The target is a DUF4259 domain-containing protein from Actinomycetes.

Target sequence: MGTWGPGNFDDDTVADGLSAITDDLIAKIAEVFADEDDDTELQPDEWGGSMAPAWLEILTDIASAGRVGATFPSRSTLEEWRDRYVRVWDEYIDELEPDDDYRIERRQVIVSTFDRAVSLARERES

Starting binder sequence: QHRRKFTAKQIKSLLRRLARRIKELKQAKKKKPTKKTKRRRKRLEKSIRRYSRRLIRILRAMQ

The predicted pose of the binder on its target:
């Protein structure tokens, strides 16, 4: 029997479904980074630049719950995404003329979002 | 329920970025269609559409 408890996630069918959800999130994020020589979609206030950290936070929240089936990007992939995202953000954010408080606080949220994901990937690989 | 206020500087920045994306799309349309150049055109068109819709929302909110 592919069931090991009474919880909603204690089942092989549900684990497969969770894998499909997390794989889709990974694919959405990866598409933002897919073109290594065109940073346009990563820029602040573009769709991809806005969505990627939010999707990564959702994915990290799902994976950190420890349920069977959740998939997650490798540590090296996440470090590459973080480094590129932060570089592009630092290059373009002042074009939006942000308040100083927003600029500082938003950068902290971005860095901590990626660093949290990197930490989880590190744990999953050890 | 917070509504974001738009300053003159933020509106000017949006217009500047919209104009730049339009110029970039014009240049991208001069290139031969490949998988990569088609993807870039689609991303630029999406960006232009998003900035244009936001500009319309801003103008309506100022009435």

All structures and binding outcomes here are computed predictions, not measurements.

Problem: In the binder's first helix, R20 forms a salt bridge with target E95. What happens to predicted binding when the binder carries R20Y?

Solution: Binding probably deteriorates, so the starting design remains the parent sequence. The variant has no reliable modelled pose, but losing the charge that pairs with E95 is a plausible cause.

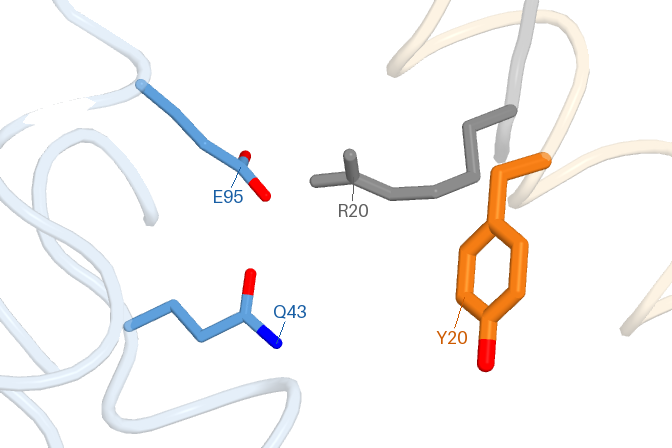
R20Y near target Q43 and E95, with the old side chain in gray, the new one in orange and target residues in blue. Each close-up shows one of several predicted models, with close polar atoms joined by dashes; the text goes by what most predictions agree on, which may be fewer bonds.

Problem: Binder S13, in the first helix, hydrogen-bonds to the backbone of target E95. What is the impact of S13V on predicted binding strength?

Solution: Predicted strength increases, and S13V enters the parent sequence. Valine rests against target L96 and E97, suggesting that this spot suits a small nonpolar group. Binder R16 takes over the backbone bond and K9 and K12 gain polar contacts with target E97, although binder R17 loses target D45 and L96.

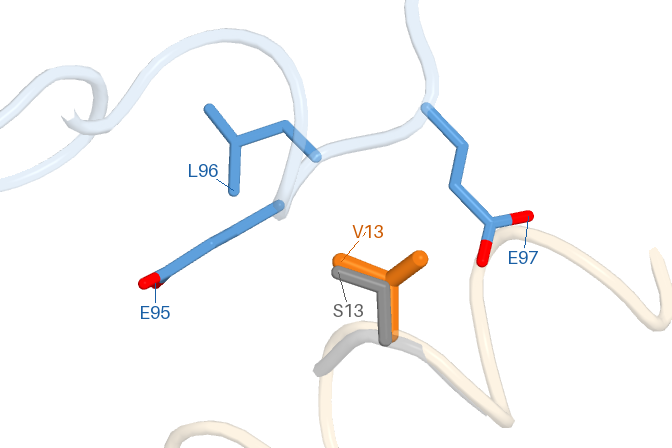
S13V beside target E95, L96 and E97.

Problem: In the second helix, binder R40 lies against target D38, forms a salt bridge with it and hydrogen-bonds to target T40. If we make R40K, do we lose predicted affinity?

Solution: No, predicted affinity is kept, and the parent sequence is unchanged. Lysine retains only the packing against D38, so arginine's polar contacts here may be dispensable.

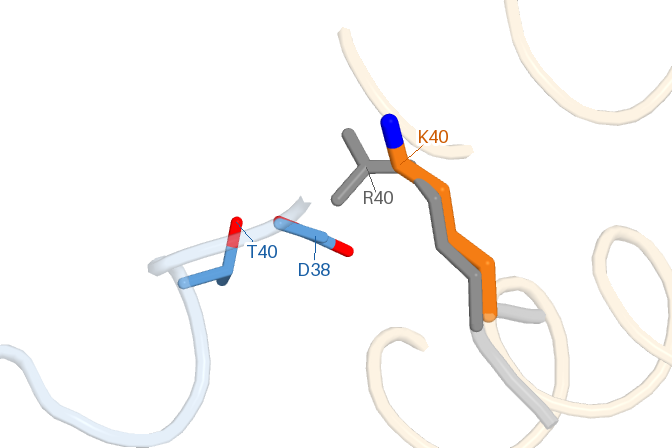
R40K beside target D38 and T40.

Problem: Binder R21, in the first helix, contacts target T40, Q43 and E46. In the second, K36 pairs with target D37, R39 grazes target E31, A34 and D35, and K46 leans on target W47. Should I expect R21Y/K36Y/R39W/K46E to boost binding?

Solution: No, expect a steep decline, with no dependable pose. Removing four positive charges and adding a negative one probably weakens attraction to this acidic surface, though the trial cannot apportion blame.

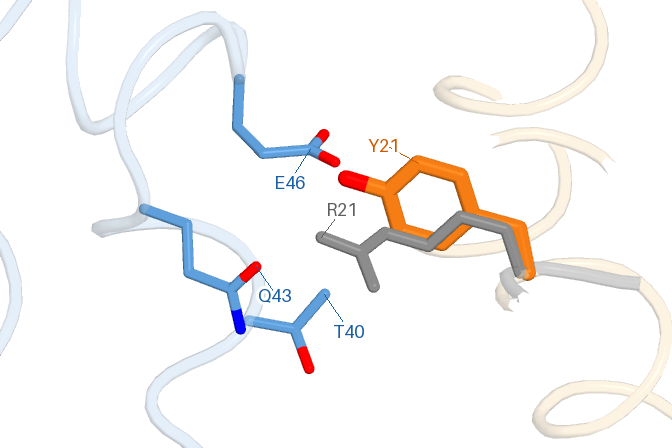
R21Y near target T40, Q43 and E46, with the variant laid onto the parent's pose.

Problem: Binder R17, in the first helix, bonds with target Q43, P44, E46 and E95. Binder R21 reaches target T40, Q43 and E46, R40 holds target D38 and T40, and L44 brushes T40. Would R17A/R21K/R40V/L44F be predicted to bind less well than the parent sequence?

Solution: Yes, much less well in the prediction, and its placement is uncertain. Alanine and valine cannot replace arginine's salt bridges, which may contribute, but no mutation is isolated.

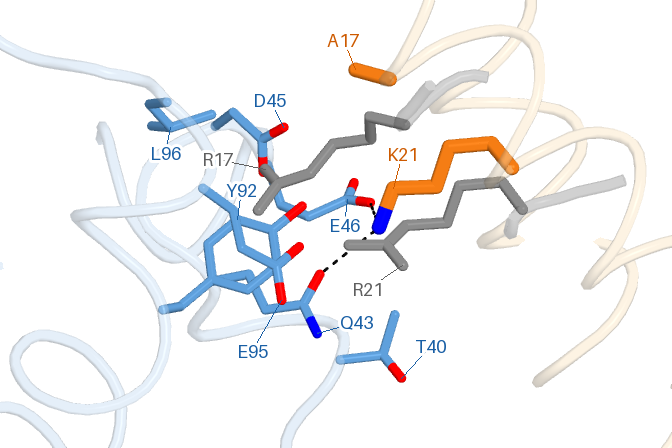
R17A and R21K near target Q43, D45, E46 and E95.

Problem: Binder Y51, in the second helix, hydrogen-bonds to the backbone of target D45 and to E46, against which it also packs. With Y51K, would the modelled binder hold the target more firmly?

Solution: Yes, more firmly in the model, and Y51K joins the parent sequence. Lysine keeps the backbone bond and adds salt bridges to both D45 and E46, so this acidic loop seems to prefer a charge to a ring. Binder R17 regains target D45 and L96 but releases P44, while binder R43 loses target E41.

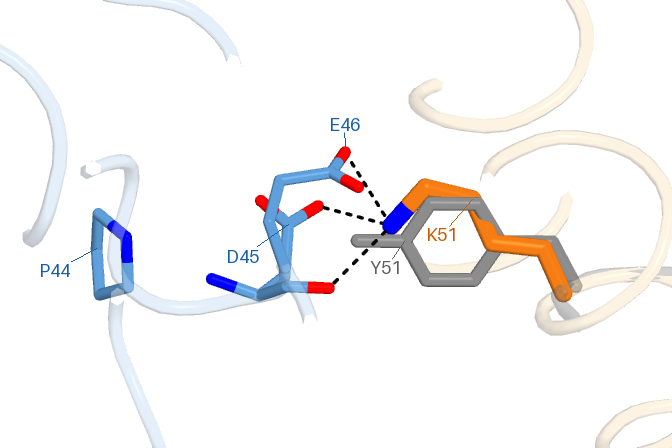
Y51K beside target P44, D45 and E46.

Problem: Binder A61, near the end of the second helix, makes no lasting target contact. What happens to predicted binding with A61E?

Solution: Binding probably stays level, and the mutation is not adopted in this trial. Glutamate makes no lasting contact either, and is presumably too distant to be repelled.

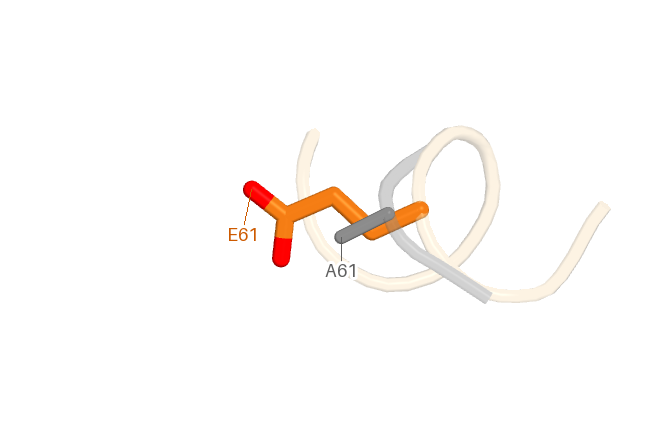
A61E, with no target residue close enough to draw.

Problem: Binder R17 now contacts target Q43, D45, E95 and L96. Binder R21 meets target T40, Q43 and E46, R40 holds target D38 and T40, and R50 lies on target W47. How does R17E/R21K/R40K/R50L affect predicted binding strength?

Solution: Predicted strength decreases sharply. Binder E17 hydrogen-bonds to target Y92 but sits close to the like charges of D45 and E95. Binder K21 keeps target Q43 and E46, K40 only skims target D38, and L50 packs against target E46 and W47. Repulsion at position 17 is a likely contributor, though it is not tested alone.

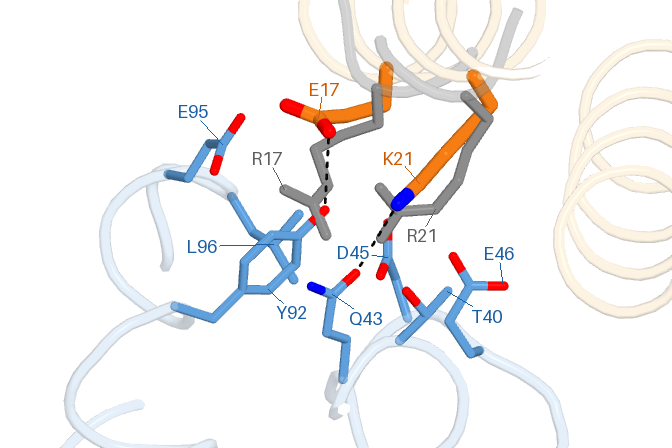
R17E and R21K among target Q43, D45, E46, Y92 and E95.

Problem: Binder Q27, in the first helix, has no persistent partner on the target. If we make Q27E, does predicted affinity fall?

Solution: No, it is predicted to hold, and the parent sequence stays. The glutamate also finds no partner, which probably makes its charge harmless.

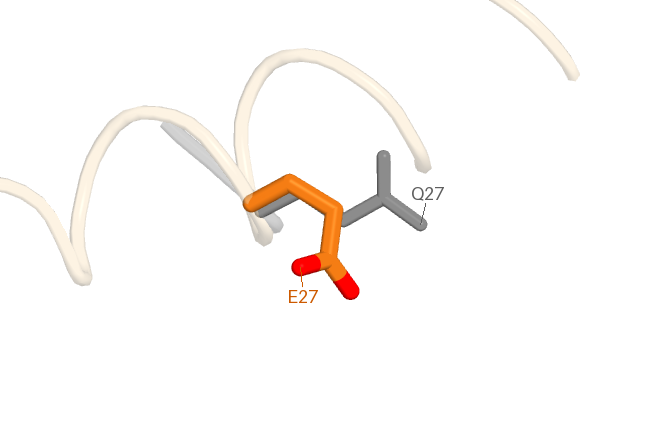
Q27E, with no target residue within drawing range.

Problem: Binder I58, late in the second helix, has no stable contact with the target. Should I expect I58M to boost binding?

Solution: No, expect essentially no change, and I58 is retained. Methionine also stays clear of the target, so the swap apparently offers the interface nothing.

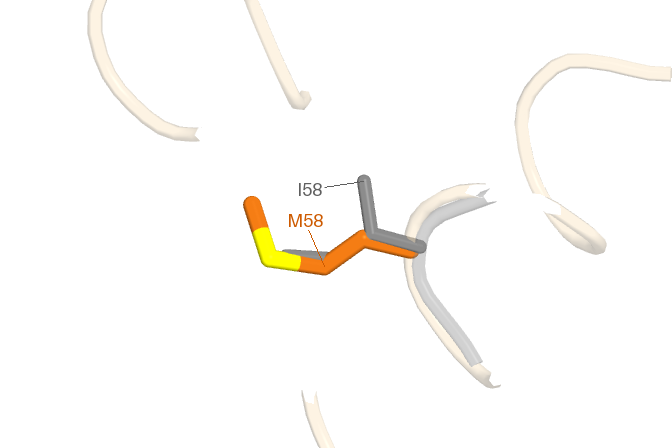
I58M, with no target residue nearby to show.

Problem: Binder R17 forms salt bridges with target D45 and E95, hydrogen-bonds to Q43 and packs against L96. Would the R17H variant be expected to bind less well than the parent sequence?

Solution: Yes, it is expected to bind far less well. Histidine hydrogen-bonds to D45 and the E95 backbone and packs against E95 and L96, but both salt bridges vanish, and binder R21 slips off target T40. A shorter, mostly neutral side chain seems a poor link between two acids.

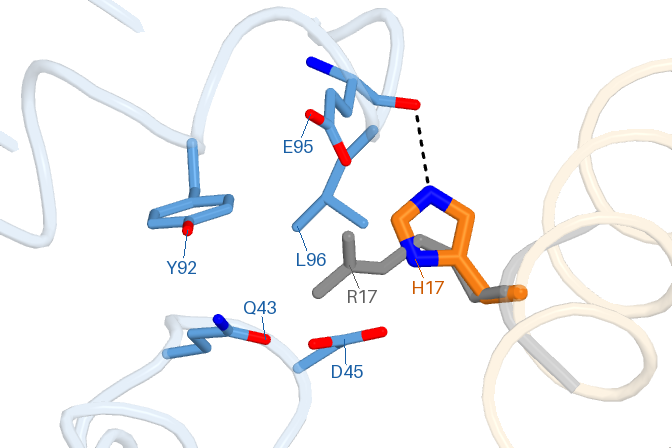
R17H among target Q43, D45, E95 and L96.

Problem: Binder S47, in the second helix, hydrogen-bonds to target E46. Would S47Y give a firmer predicted hold on the target?

Solution: No, the predicted hold is much weaker, and no trustworthy pose emerges. Tyrosine also has a hydroxyl, but its ring may be too large for the space serine occupies.

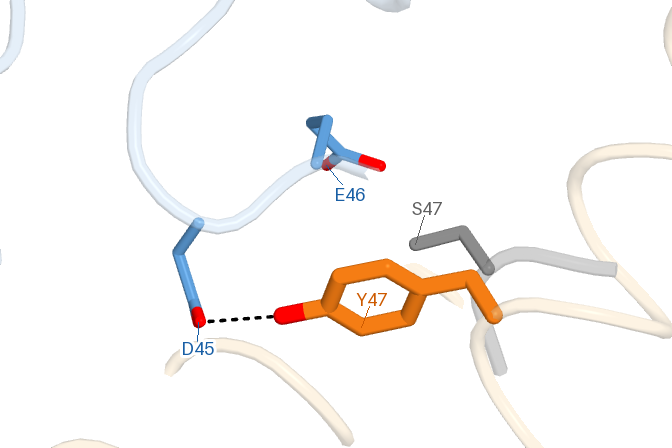
S47Y beside target D45 and E46.

Problem: Binder R17 and R21 together engage target T40, Q43, D45, E46, E95 and L96. In the second helix, R39 and R43 form salt bridges with target E31 and D35, respectively. What happens to predicted binding with R17E/R21Q/R39F/R43H?

Solution: Binding probably deteriorates severely, and the pose is unresolved. Four arginines that paired with acids disappear together, so lost charge complementarity is a reasonable reading, with no single culprit established.

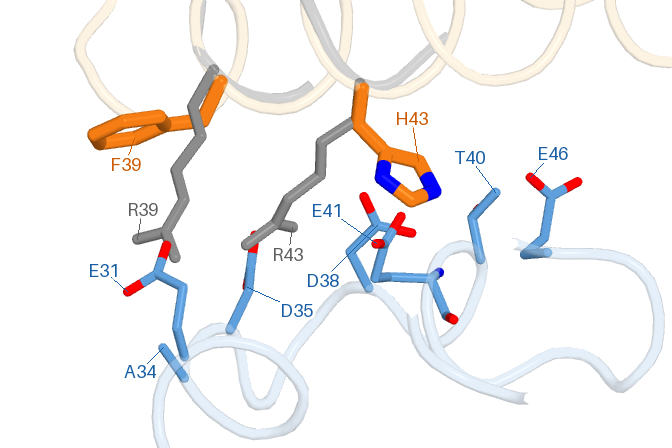
R39F and R43H near target E31, D35 and E41, with the variant laid onto the parent's pose.

Problem: Binder R17 spans target D45 and E95 while touching Q43 and L96. What is the impact of R17F on predicted binding strength?

Solution: Predicted strength drops greatly. Phenylalanine packs against D45, E95 and L96, and binder R21 gains a salt bridge to target D45. As with histidine, packing apparently cannot make up for arginine's charge.

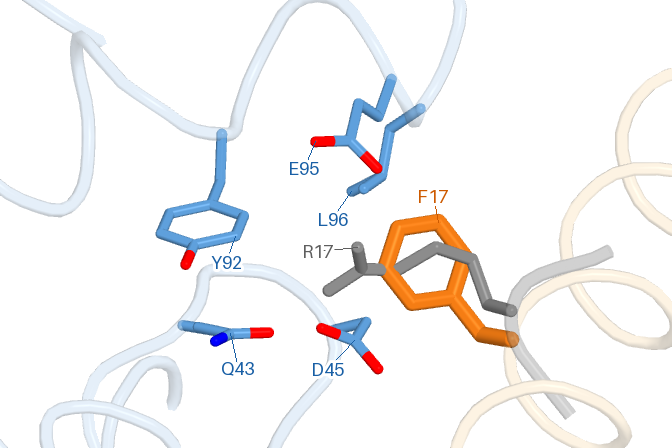
R17F among target Q43, D45, E95 and L96.

Problem: Binder R43 forms a salt bridge with target D35, while K46, R54 and A61, further along the second helix, currently lack steady contacts. If we make R43L/K46D/R54K/A61E, do we lose predicted affinity?

Solution: No, we gain predicted affinity, and all four mutations enter the parent sequence. Binder L43 packs against target T40 and E41, and binder R39 gains a salt bridge to target E41 and a hydrogen bond to the E31 backbone. The other three mutated residues remain without steady contacts. The new packing and R39 bonds could explain the gain, but only A61E has been tried alone, with no clear effect.

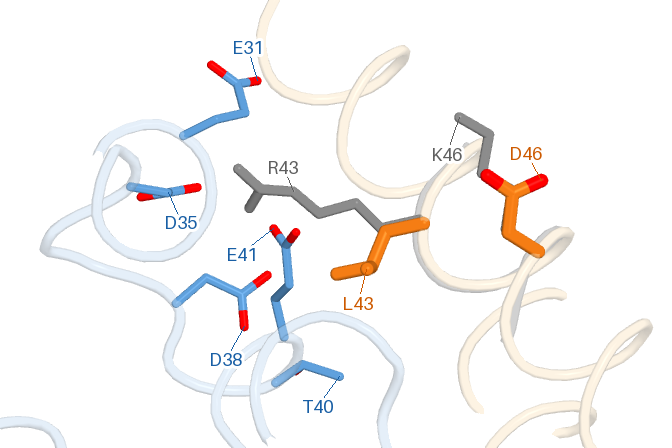
R43L and K46D, with target E31, D35, T40 and E41.

Problem: Binder R21 hydrogen-bonds to target Q43 and forms a salt bridge with E46. Should I expect R21Y alone to boost binding?

Solution: No, expect a large decline. Tyrosine hydrogen-bonds to both residues and packs against E46, and binder R17 picks up a salt bridge to that acid. Keeping the same partners seems insufficient without a positive charge at position 21.

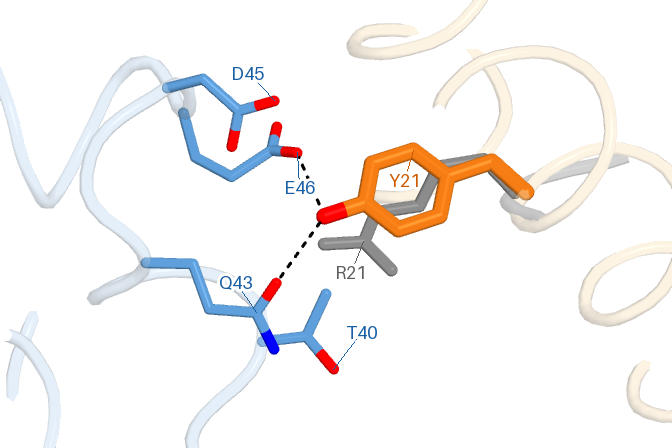
R21Y beside target T40, Q43, D45 and E46.

Problem: Binder V13 rests on target L96 and E97, R20 pairs with target E95, R21 bonds to target Q43 and E46, and L43 lies against target T40 and E41. Would V13F/R20Y/R21Y/L43Y be predicted to bind less well than the parent sequence?

Solution: Yes, the prediction is far poorer, with no credible pose. R20Y and R21Y are each unfavorable alone, so this trial says little about the rings at 13 and 43.

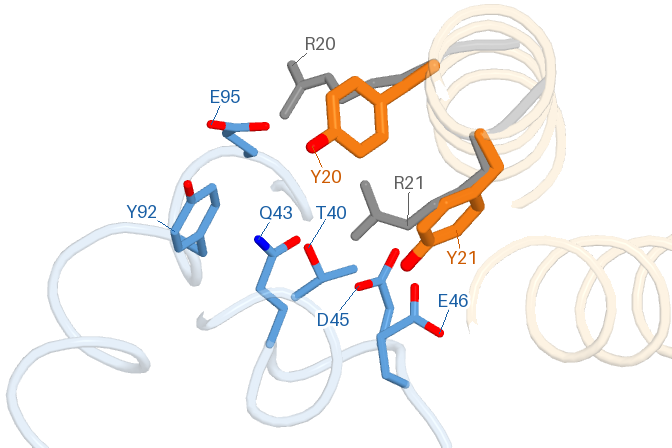
R20Y and R21Y near target Q43, E46 and E95, with the variant laid onto the parent's pose.

The best design overall comes from trial 15 and carries S13V/R43L/K46D/Y51K/R54K/A61E. It is predicted to bind far better than the start, with a confidently modelled interface.

Final binder sequence: QHRRKFTAKQIKVLLRRLARRIKELKQAKKKKPTKKTKRRRKLLEDSIRRKSRKLIRILREMQ

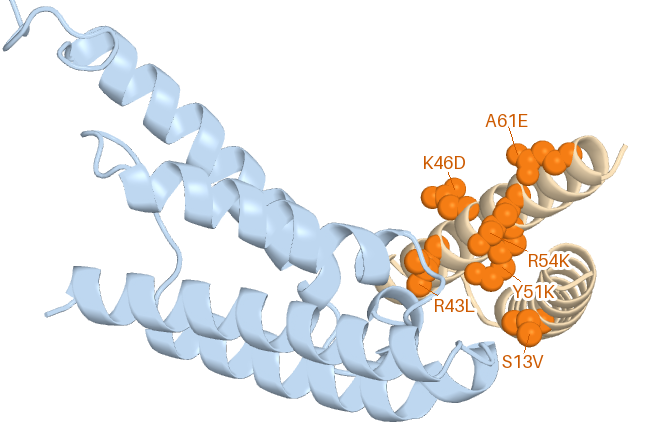
The final complex, with the target in pale blue, the binder in pale orange and side chains that differ from the start as orange spheres.

The predictions favor long, positive side chains facing this target's acids: binder R17 between target D45 and E95, R20 at E95, R21 at E46, and K51 at D45 and E46. Around them, binder K9 and R16 engage the target's E97 loop, while K36, R39 and R40 meet target D37, E31, E41 and D38; position 40 also accepts lysine.

They also favor a few uncharged contacts: binder V13 on target L96 and E97, the small S47 at target E46 and, less certainly, L43 on target T40 and E41. Positions 27, 58 and 61 tolerate the mutations tried. What the predictions discourage is rings at binder positions 17, 20, 21 and 47, an acid among the target's acids, and the removal of several interface positive charges at once.